How does a binder grip a surface with few large side chains to hold? This site, on a bacterial DUF1330 domain-containing protein, offers a helical patch rich in alanine, leucine and proline, along with charged lysine, arginine and glutamate. A partner, here a 74-residue minibinder, has to accommodate both kinds of chemistry.

Target sequence: MAKAYLISIYSEIHDTEKLKAYAADALPALQAHGATPLARGSEIVSKEGNKPLRAVVMEFDSMEAAKKAYGSEEYKGALAKLEGGVERQLFLIEGL

Starting binder: MSEEEIARAIAEIVREVLRKFGHKSGAAVKKEGDRYIVYATVDDYDEEVLRKIREEVVRRNPSENFVFEFWEII

Modelled complex:
């Protein structure tokens, strides 16, 4: 079964306190639902386009697992704390 | 009590300790096999805080087995 990845790429951070509150809850929520953190931070070497301010890569055993984690009550609670605090692209992608 | 209810109670113990030390922090717990895996985010790796978390979780759940994974918020 193919792995899946939650990828989050931040273009703006408007409220660092909201980001911290979100991140404090989101990481354990995703880990408890099967996430393995692979990359997380701002140490980014940009090659094309605008440099992201922060990026996160989480690995899951399957797309179904990733979708379940994203839809969990724990993650939804974390997400509510972030409202309006950042601009980012967040998506799930199936691995090979 | 179900494993899910036990896991949530353990996560709340962790949050209680973190709040007492002033950490802006979160926790979640998952049962895996015969162990509860405790995921906790911490503001920094303060050994007194980490020790207190382990102590309180074990003290209040003496018949359970634990693995603790601590991560910084960033």
């Amino acid at each position: 079964m193919a792995k899946a990845y939650l990828i989050s790429i931040y273009s703006e951070i408007h409220d660092t306190e909201k980001l911290k509150a979100y991140a404090a809850d989101a990481l354990p929520a995703l880990q408890a639902h099967g996430a393995t953190p692979l990359a997380r931070g701002s140490e980014i070497v940009s090659k094309e386009g605008n440099k992201p301010l922060r990026a996160v890569v989480m690995e899951f055993d399957s797309m179904e697992a990733a979708k379940k984690a994203y839809g969990s009550e724990e993650y939804k609670g974390a997400l509510a704390k972030l409202e309006g605090g950042v601009e980012r692209q967040l998506f799930l992608i199936e691995g090979l | 009590m179900s494993e899910e209810e036990i896991a949530r109670a353990i996560a709340e113990i962790v949050r209680e300790v973190l709040r007492k030390f002033g950490h802006k922090s979160g926790a979640a717990v998952k049962k895996e096999g015969d162990r509860y895996i405790v995921y906790a985010t911490v503001d920094d790796y303060d050994e007194e805080v980490l020790r207190k978390i382990r102590e309180e979780v074990v003290r209040r759940n003496p018949s359970e087995n634990f693995v603790f994974e601590f991560w910084e918020i960033i």

All structures and binding outcomes here are computed predictions, not measurements. Each candidate carries one edit to the binder and is compared with the baseline, the best design so far. Target residues are always marked as such; all others are the binder's.

What does p.Gly26Val do to binding?

Prediction: Decline, and a large one. Gly26, in the first strand, grazes target Ala24, Asp25 and Pro28. With valine, no reliable bound arrangement emerges, perhaps because so close an approach leaves no room for a side chain.

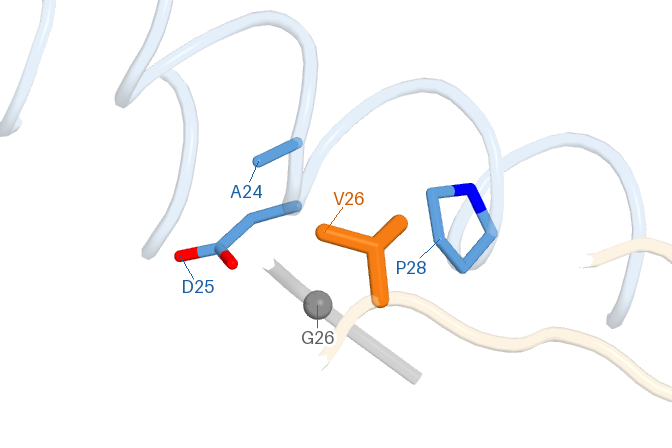
The p.Gly26Val edit, with the old residue gray, the new orange, and target Ala24, Asp25 and Pro28 blue. Here and below, any dashes link polar atoms that lie close in one sampled model; the text goes by what most predictions agree on, which may be fewer bonds.

Is p.Trp71Met an improvement over the baseline?

Prediction: No, it is on par, so the baseline stays. Trp71, in the third strand, rests against target Leu27, Gln31 and Pro37. Methionine trades target Gln31 for target Arg40, and its flexible nonpolar chain may be what lets it stand in for the ring.

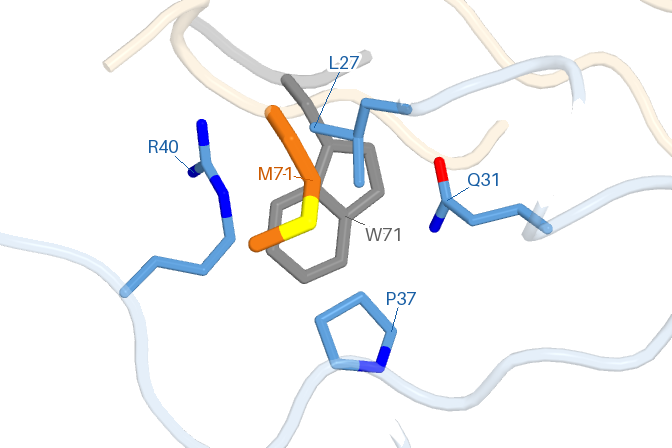
The p.Trp71Met edit with target Leu27, Gln31, Pro37 and Arg40.

Should p.Tyr39Leu go forward for affinity maturation?

Prediction: No; it seems to undermine binding. Tyr39, in the second strand, covers target Pro28, Gln31 and Ala32. The leucine candidate cannot be placed with confidence, suggesting that hydrophobicity alone does not replace a broad ring.

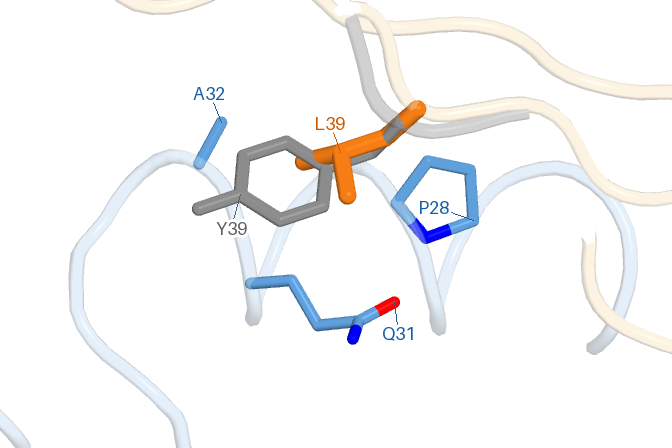
The p.Tyr39Leu edit with target Pro28, Gln31 and Ala32.

Which word describes the effect of p.Ala27Phe on binding?

Prediction: Decline, a steep one. Ala27 only brushes target Pro28, yet phenylalanine leaves the complex uncertain. Side chains alternate faces along a strand, so this first-strand position may point into the binder's core, where space is limited.

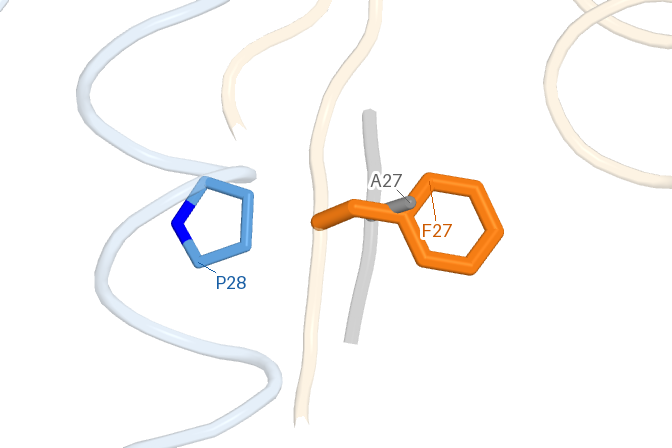
The p.Ala27Phe candidate laid onto the baseline's pose, with target Pro28.

Does p.Gly26Tyr improve on the baseline?

Prediction: No, it is a step backward. Glycine's light contact with the target helix gives way to an ill-defined complex. As with valine, crowding is a likely cause, although size alone does not explain why tyrosine costs less.

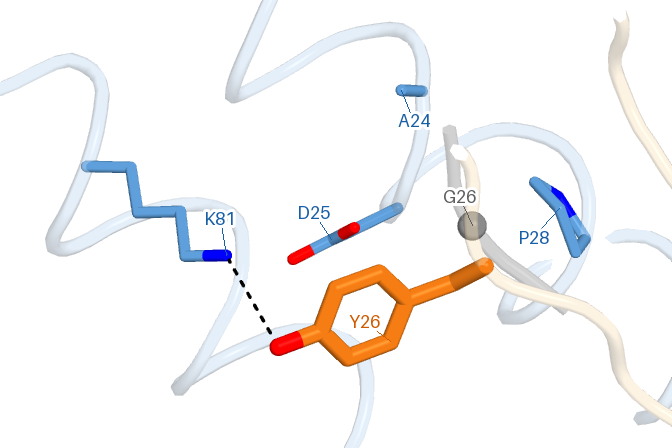
The p.Gly26Tyr edit with target Ala24, Asp25, Pro28 and Lys81.

Should p.Ala28Ile be carried forward?

Prediction: No; it appears to weaken binding. Ala28, in the first strand, sets its methyl group against target Pro28. Isoleucine yields no dependable placement, possibly because its branched bulk holds strand and helix apart.

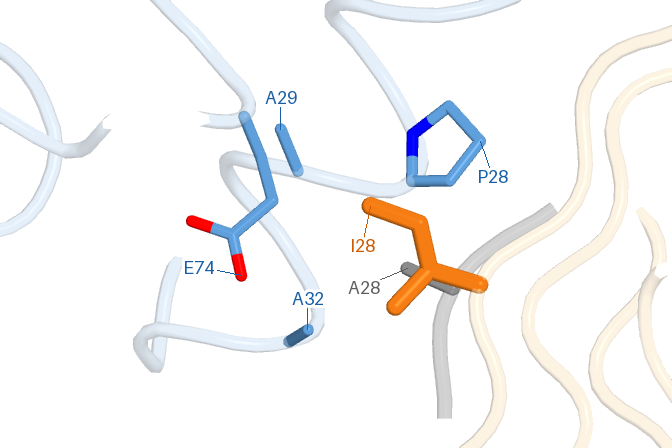
The p.Ala28Ile edit with target Pro28, Ala29, Ala32 and Glu74.

What does p.Lys24Pro do to binding?

Prediction: Improvement, and a large one; this becomes the baseline. Lys24, in a loop, forms a salt bridge with target Glu17, whereas proline merely skims target Ala24. Elsewhere, Asp43 gains a salt bridge to target Lys20, and Trp71 loses target Gln31. Proline restricts the backbone and may hold the loop in a shape worth more than the original charge pair.

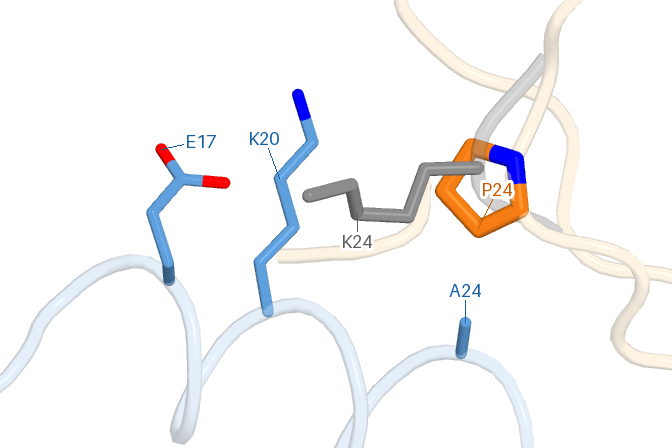
The p.Lys24Pro edit with target Glu17, Lys20 and Ala24.

Is p.Thr41Asp an improvement over the baseline?

Prediction: No, it is a long step backward. Thr41, in the second strand, hydrogen-bonds to the backbone of target Ala24 and nestles against target Ala24, Leu27 and Pro28. Aspartate gives no trustworthy complex, plausibly because it removes a hydrogen-bond donor and buries a charge.

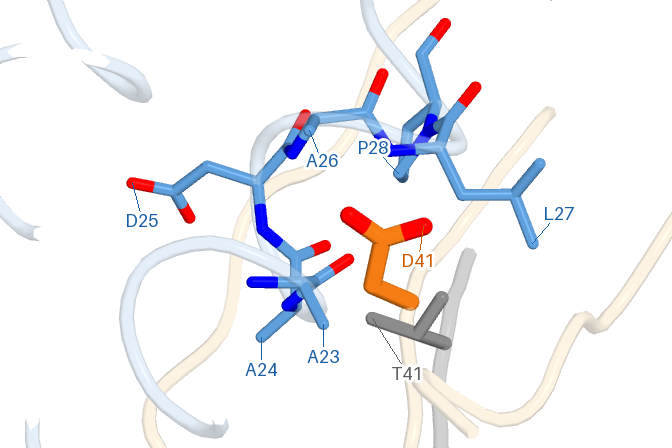
The p.Thr41Asp candidate laid onto the baseline's pose, with target Ala23 through Pro28.

Should p.Ile73Tyr go forward for affinity maturation?

Prediction: No; it seems to undermine binding badly. Ile73, in the terminal loop, lies against target Lys20, Ala23 and Ala24. Tyrosine keeps the backbone hydrogen bond to target Arg40 but loses target Ala23, while Thr41 loses target Leu27 and Pro28. The ring may shift the binder, at a cost that new packing (Pro24 on target Ala24, Trp71 on target Gln31) does not repay.

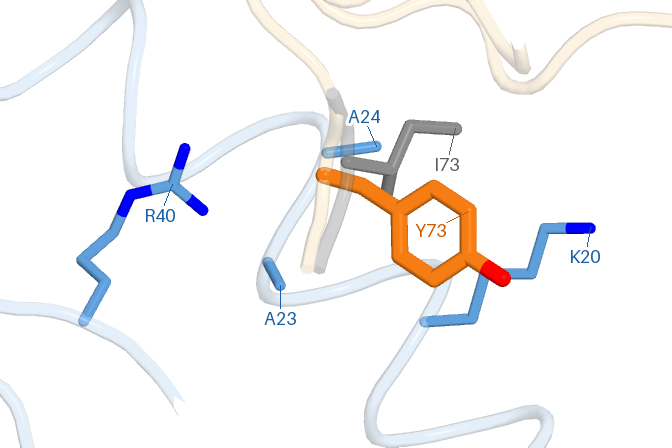
The p.Ile73Tyr edit with target Lys20, Ala23, Ala24 and Arg40.

Which word describes the effect of p.Trp71Leu on binding?

Prediction: Decline, a steep one. In this baseline Trp71 contacts target Leu27 and Pro37; leucine reaches only the former. Since the longer methionine is tolerated in the starting design, reach may matter more than aromaticity.

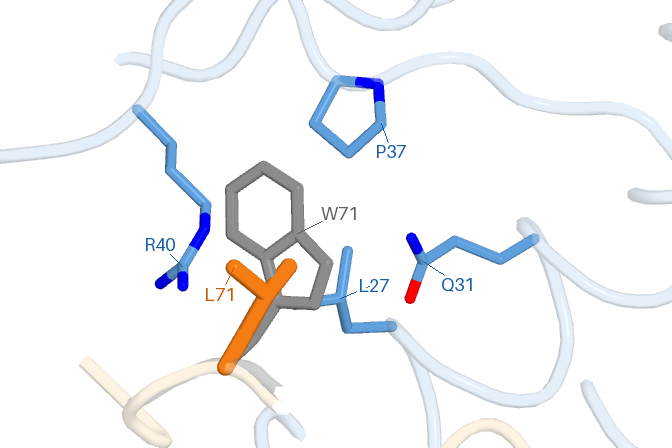
The p.Trp71Leu edit with target Leu27, Gln31, Pro37 and Arg40.

Does p.Ala27Asp improve on the baseline?

Prediction: No, it falls far behind. Alanine's glancing contact with target Pro28 gives way to an uncertain complex. If this position faces inward, a carboxylate would be costly to bury there.

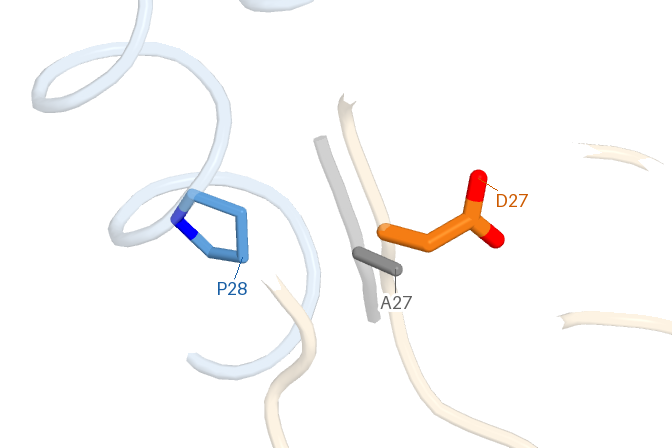
The p.Ala27Asp edit with target Pro28.

Should p.Tyr39Gln be carried forward?

Prediction: No; it appears to weaken binding greatly. The candidate has no convincing bound position. A flexible polar amide is probably a poor substitute for the ring spanning target Pro28, Gln31 and Ala32.

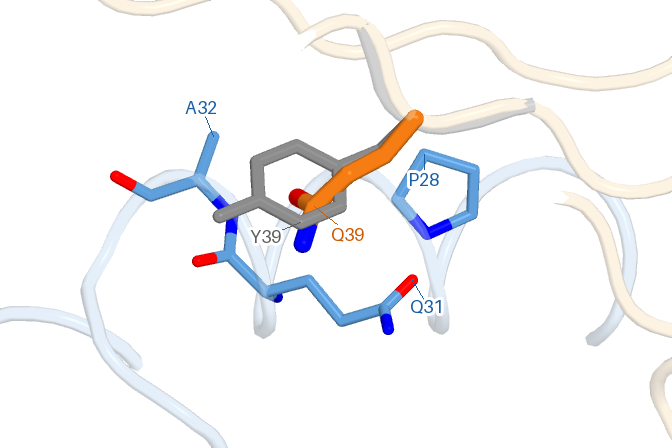
The p.Tyr39Gln candidate laid onto the baseline's pose, with target Pro28, Gln31 and Ala32.

What does p.Asp43Asn do to binding?

Prediction: Decline. This loop position loses its salt bridge to target Lys20 and makes no lasting contact, though Trp71 regains target Gln31. Asparagine is similar in shape but neutral, which points to charge as the useful feature.

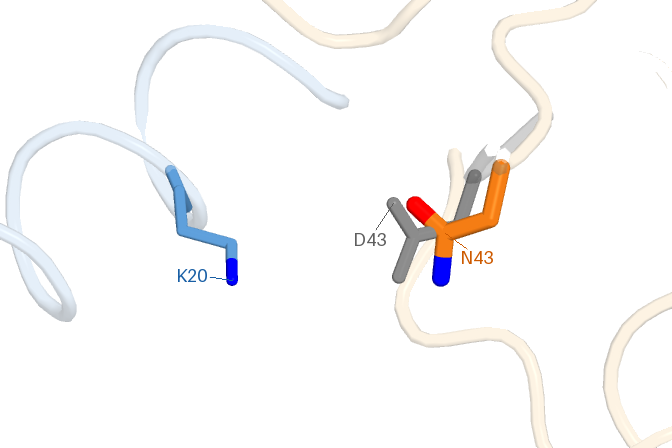
The p.Asp43Asn edit with target Lys20.

Is p.Ile74Asp an improvement over the baseline?

Prediction: No, it is a step backward. The terminal Ile74 touches the target only lightly. Aspartate forms salt bridges with target Arg40 and Arg54, packing against the former and making a backbone hydrogen bond with the latter. However, Ile73 loses both target Ala23 and its backbone bond to target Arg40. The new charge pairs may be worth less than the contacts they displace.

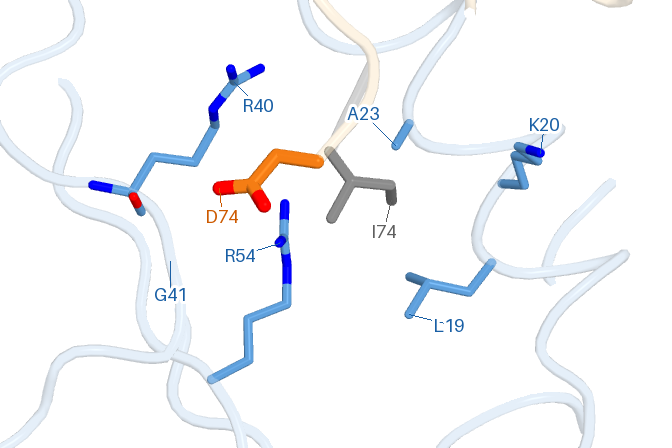
The p.Ile74Asp edit with target Leu19, Lys20, Ala23, Arg40 and Arg54.

Should p.Tyr39Arg go forward for affinity maturation?

Prediction: No; it seems to undermine binding severely. Tyrosine's packing gives way to a poorly defined complex. Arginine has length and a flat tip, but its charge probably suits target Pro28 and Ala32 poorly.

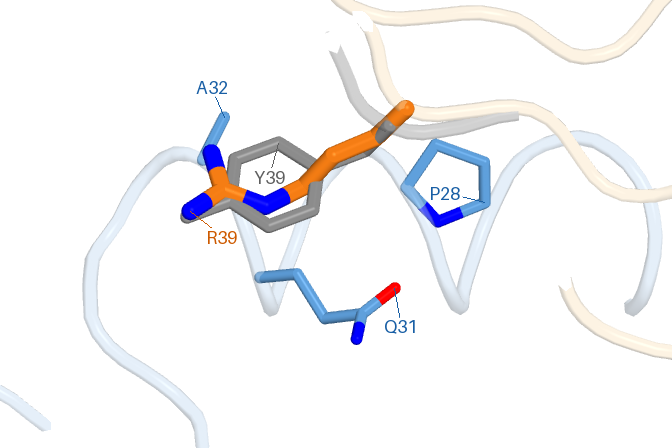
The p.Tyr39Arg edit with target Pro28, Gln31 and Ala32.

Which word describes the effect of p.Ile10Leu on binding?

Prediction: Improvement; the edit joins p.Lys24Pro in the baseline. Neither side chain at this first-helix position keeps contact with the target, but Arg8 gains a salt bridge to target Glu74 and Trp71 again meets target Gln31. The benefit is presumably indirect, through internal packing or leucine's greater preference for helices.

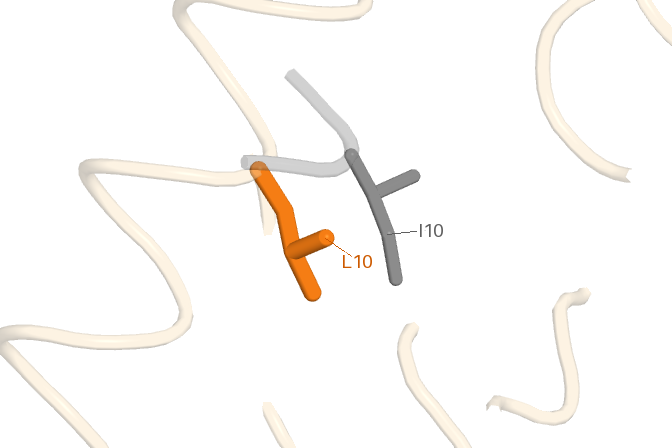
The p.Ile10Leu edit, with no target residue close enough to draw.

Does p.Tyr39Leu improve on this updated baseline?

Prediction: No, it falls far behind. Here leucine touches target Pro28, Gln31 and Ala32 just as tyrosine does, so the contacts do not explain the loss. It may cover the same residues less fully.

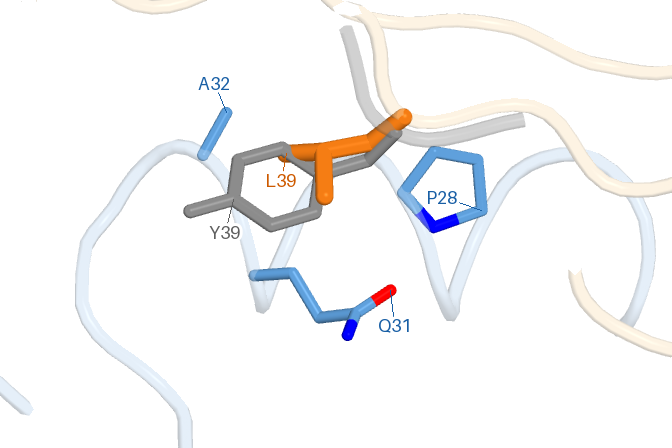
The p.Tyr39Leu edit with target Pro28, Gln31 and Ala32.

Should p.Ala27Arg be carried forward?

Prediction: No; it appears to weaken binding greatly. Arginine grazes target Pro28 as alanine does, while Arg8 loses its bridge to target Glu74. Aromatic, acidic and basic replacements all fare badly, suggesting that small size is what counts.

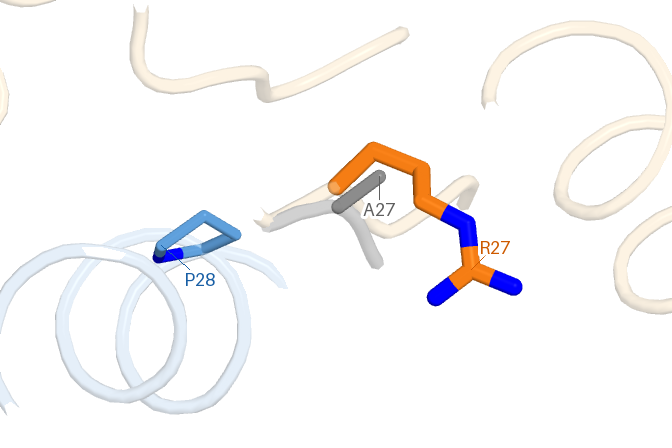
The p.Ala27Arg edit with target Pro28.

What does p.Val49Glu do to binding?

Prediction: Improvement; the edit enters the baseline. Position 49, in the second helix, has no lasting target contact before or after, but Pro24 and Asp43 now pack against target Lys20. Glutamate suits helices better than valine and may help settle the binder's loops.

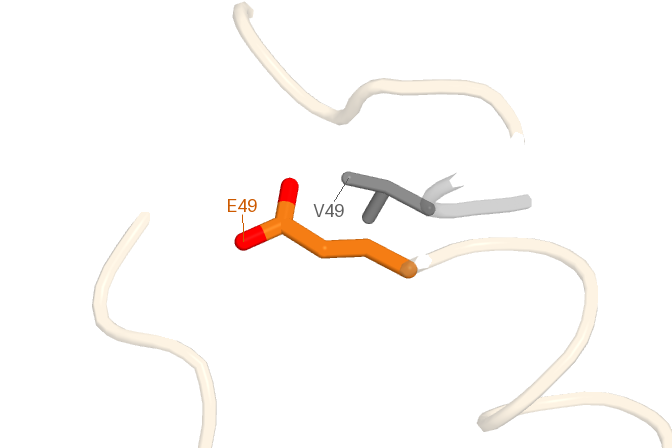
The p.Val49Glu edit, with no target residue close enough to draw.

The best candidate overall combines p.Ile10Leu, p.Lys24Pro and p.Val49Glu. It is predicted to bind far better than the starting design, with a confidently modelled interface.

Final binder: MSEEEIARALAEIVREVLRKFGHPSGAAVKKEGDRYIVYATVDDYDEEELRKIREEVVRRNPSENFVFEFWEII

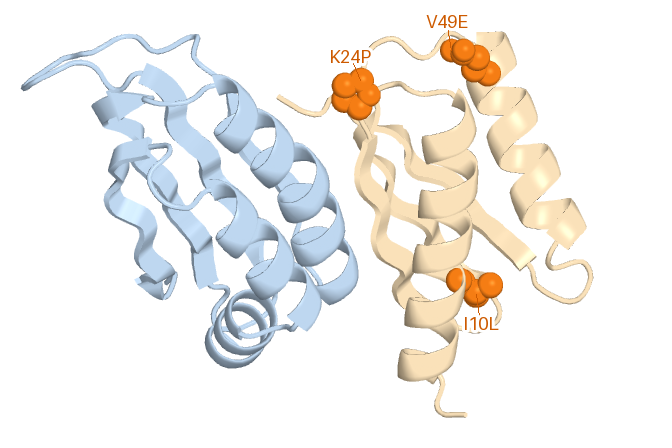
The whole final complex, with the target pale blue, the binder pale orange and side chains that differ from the start as orange spheres.

The predictions favor a binder whose strands lie close against the target helix. That means small residues at Gly26, Ala27 and Ala28, the Tyr39 ring over target Pro28, Gln31 and Ala32, and the compact, uncharged Thr41 hydrogen-bonded to the backbone of target Ala24. Position 71 appears to need a nonpolar side chain long enough to reach target Leu27 and Pro37. Isoleucine is preferred to tyrosine at 73, where the backbone bonds to target Arg40.

Around this center, the predictions favor proline at 24, a negative charge at 43 facing target Lys20, and the helix-friendly Leu10 and Glu49 away from the interface. They disfavor bulk at positions 26 to 28, charge on the nonpolar patch, and new terminal salt bridges that come at the expense of Ile73's contacts.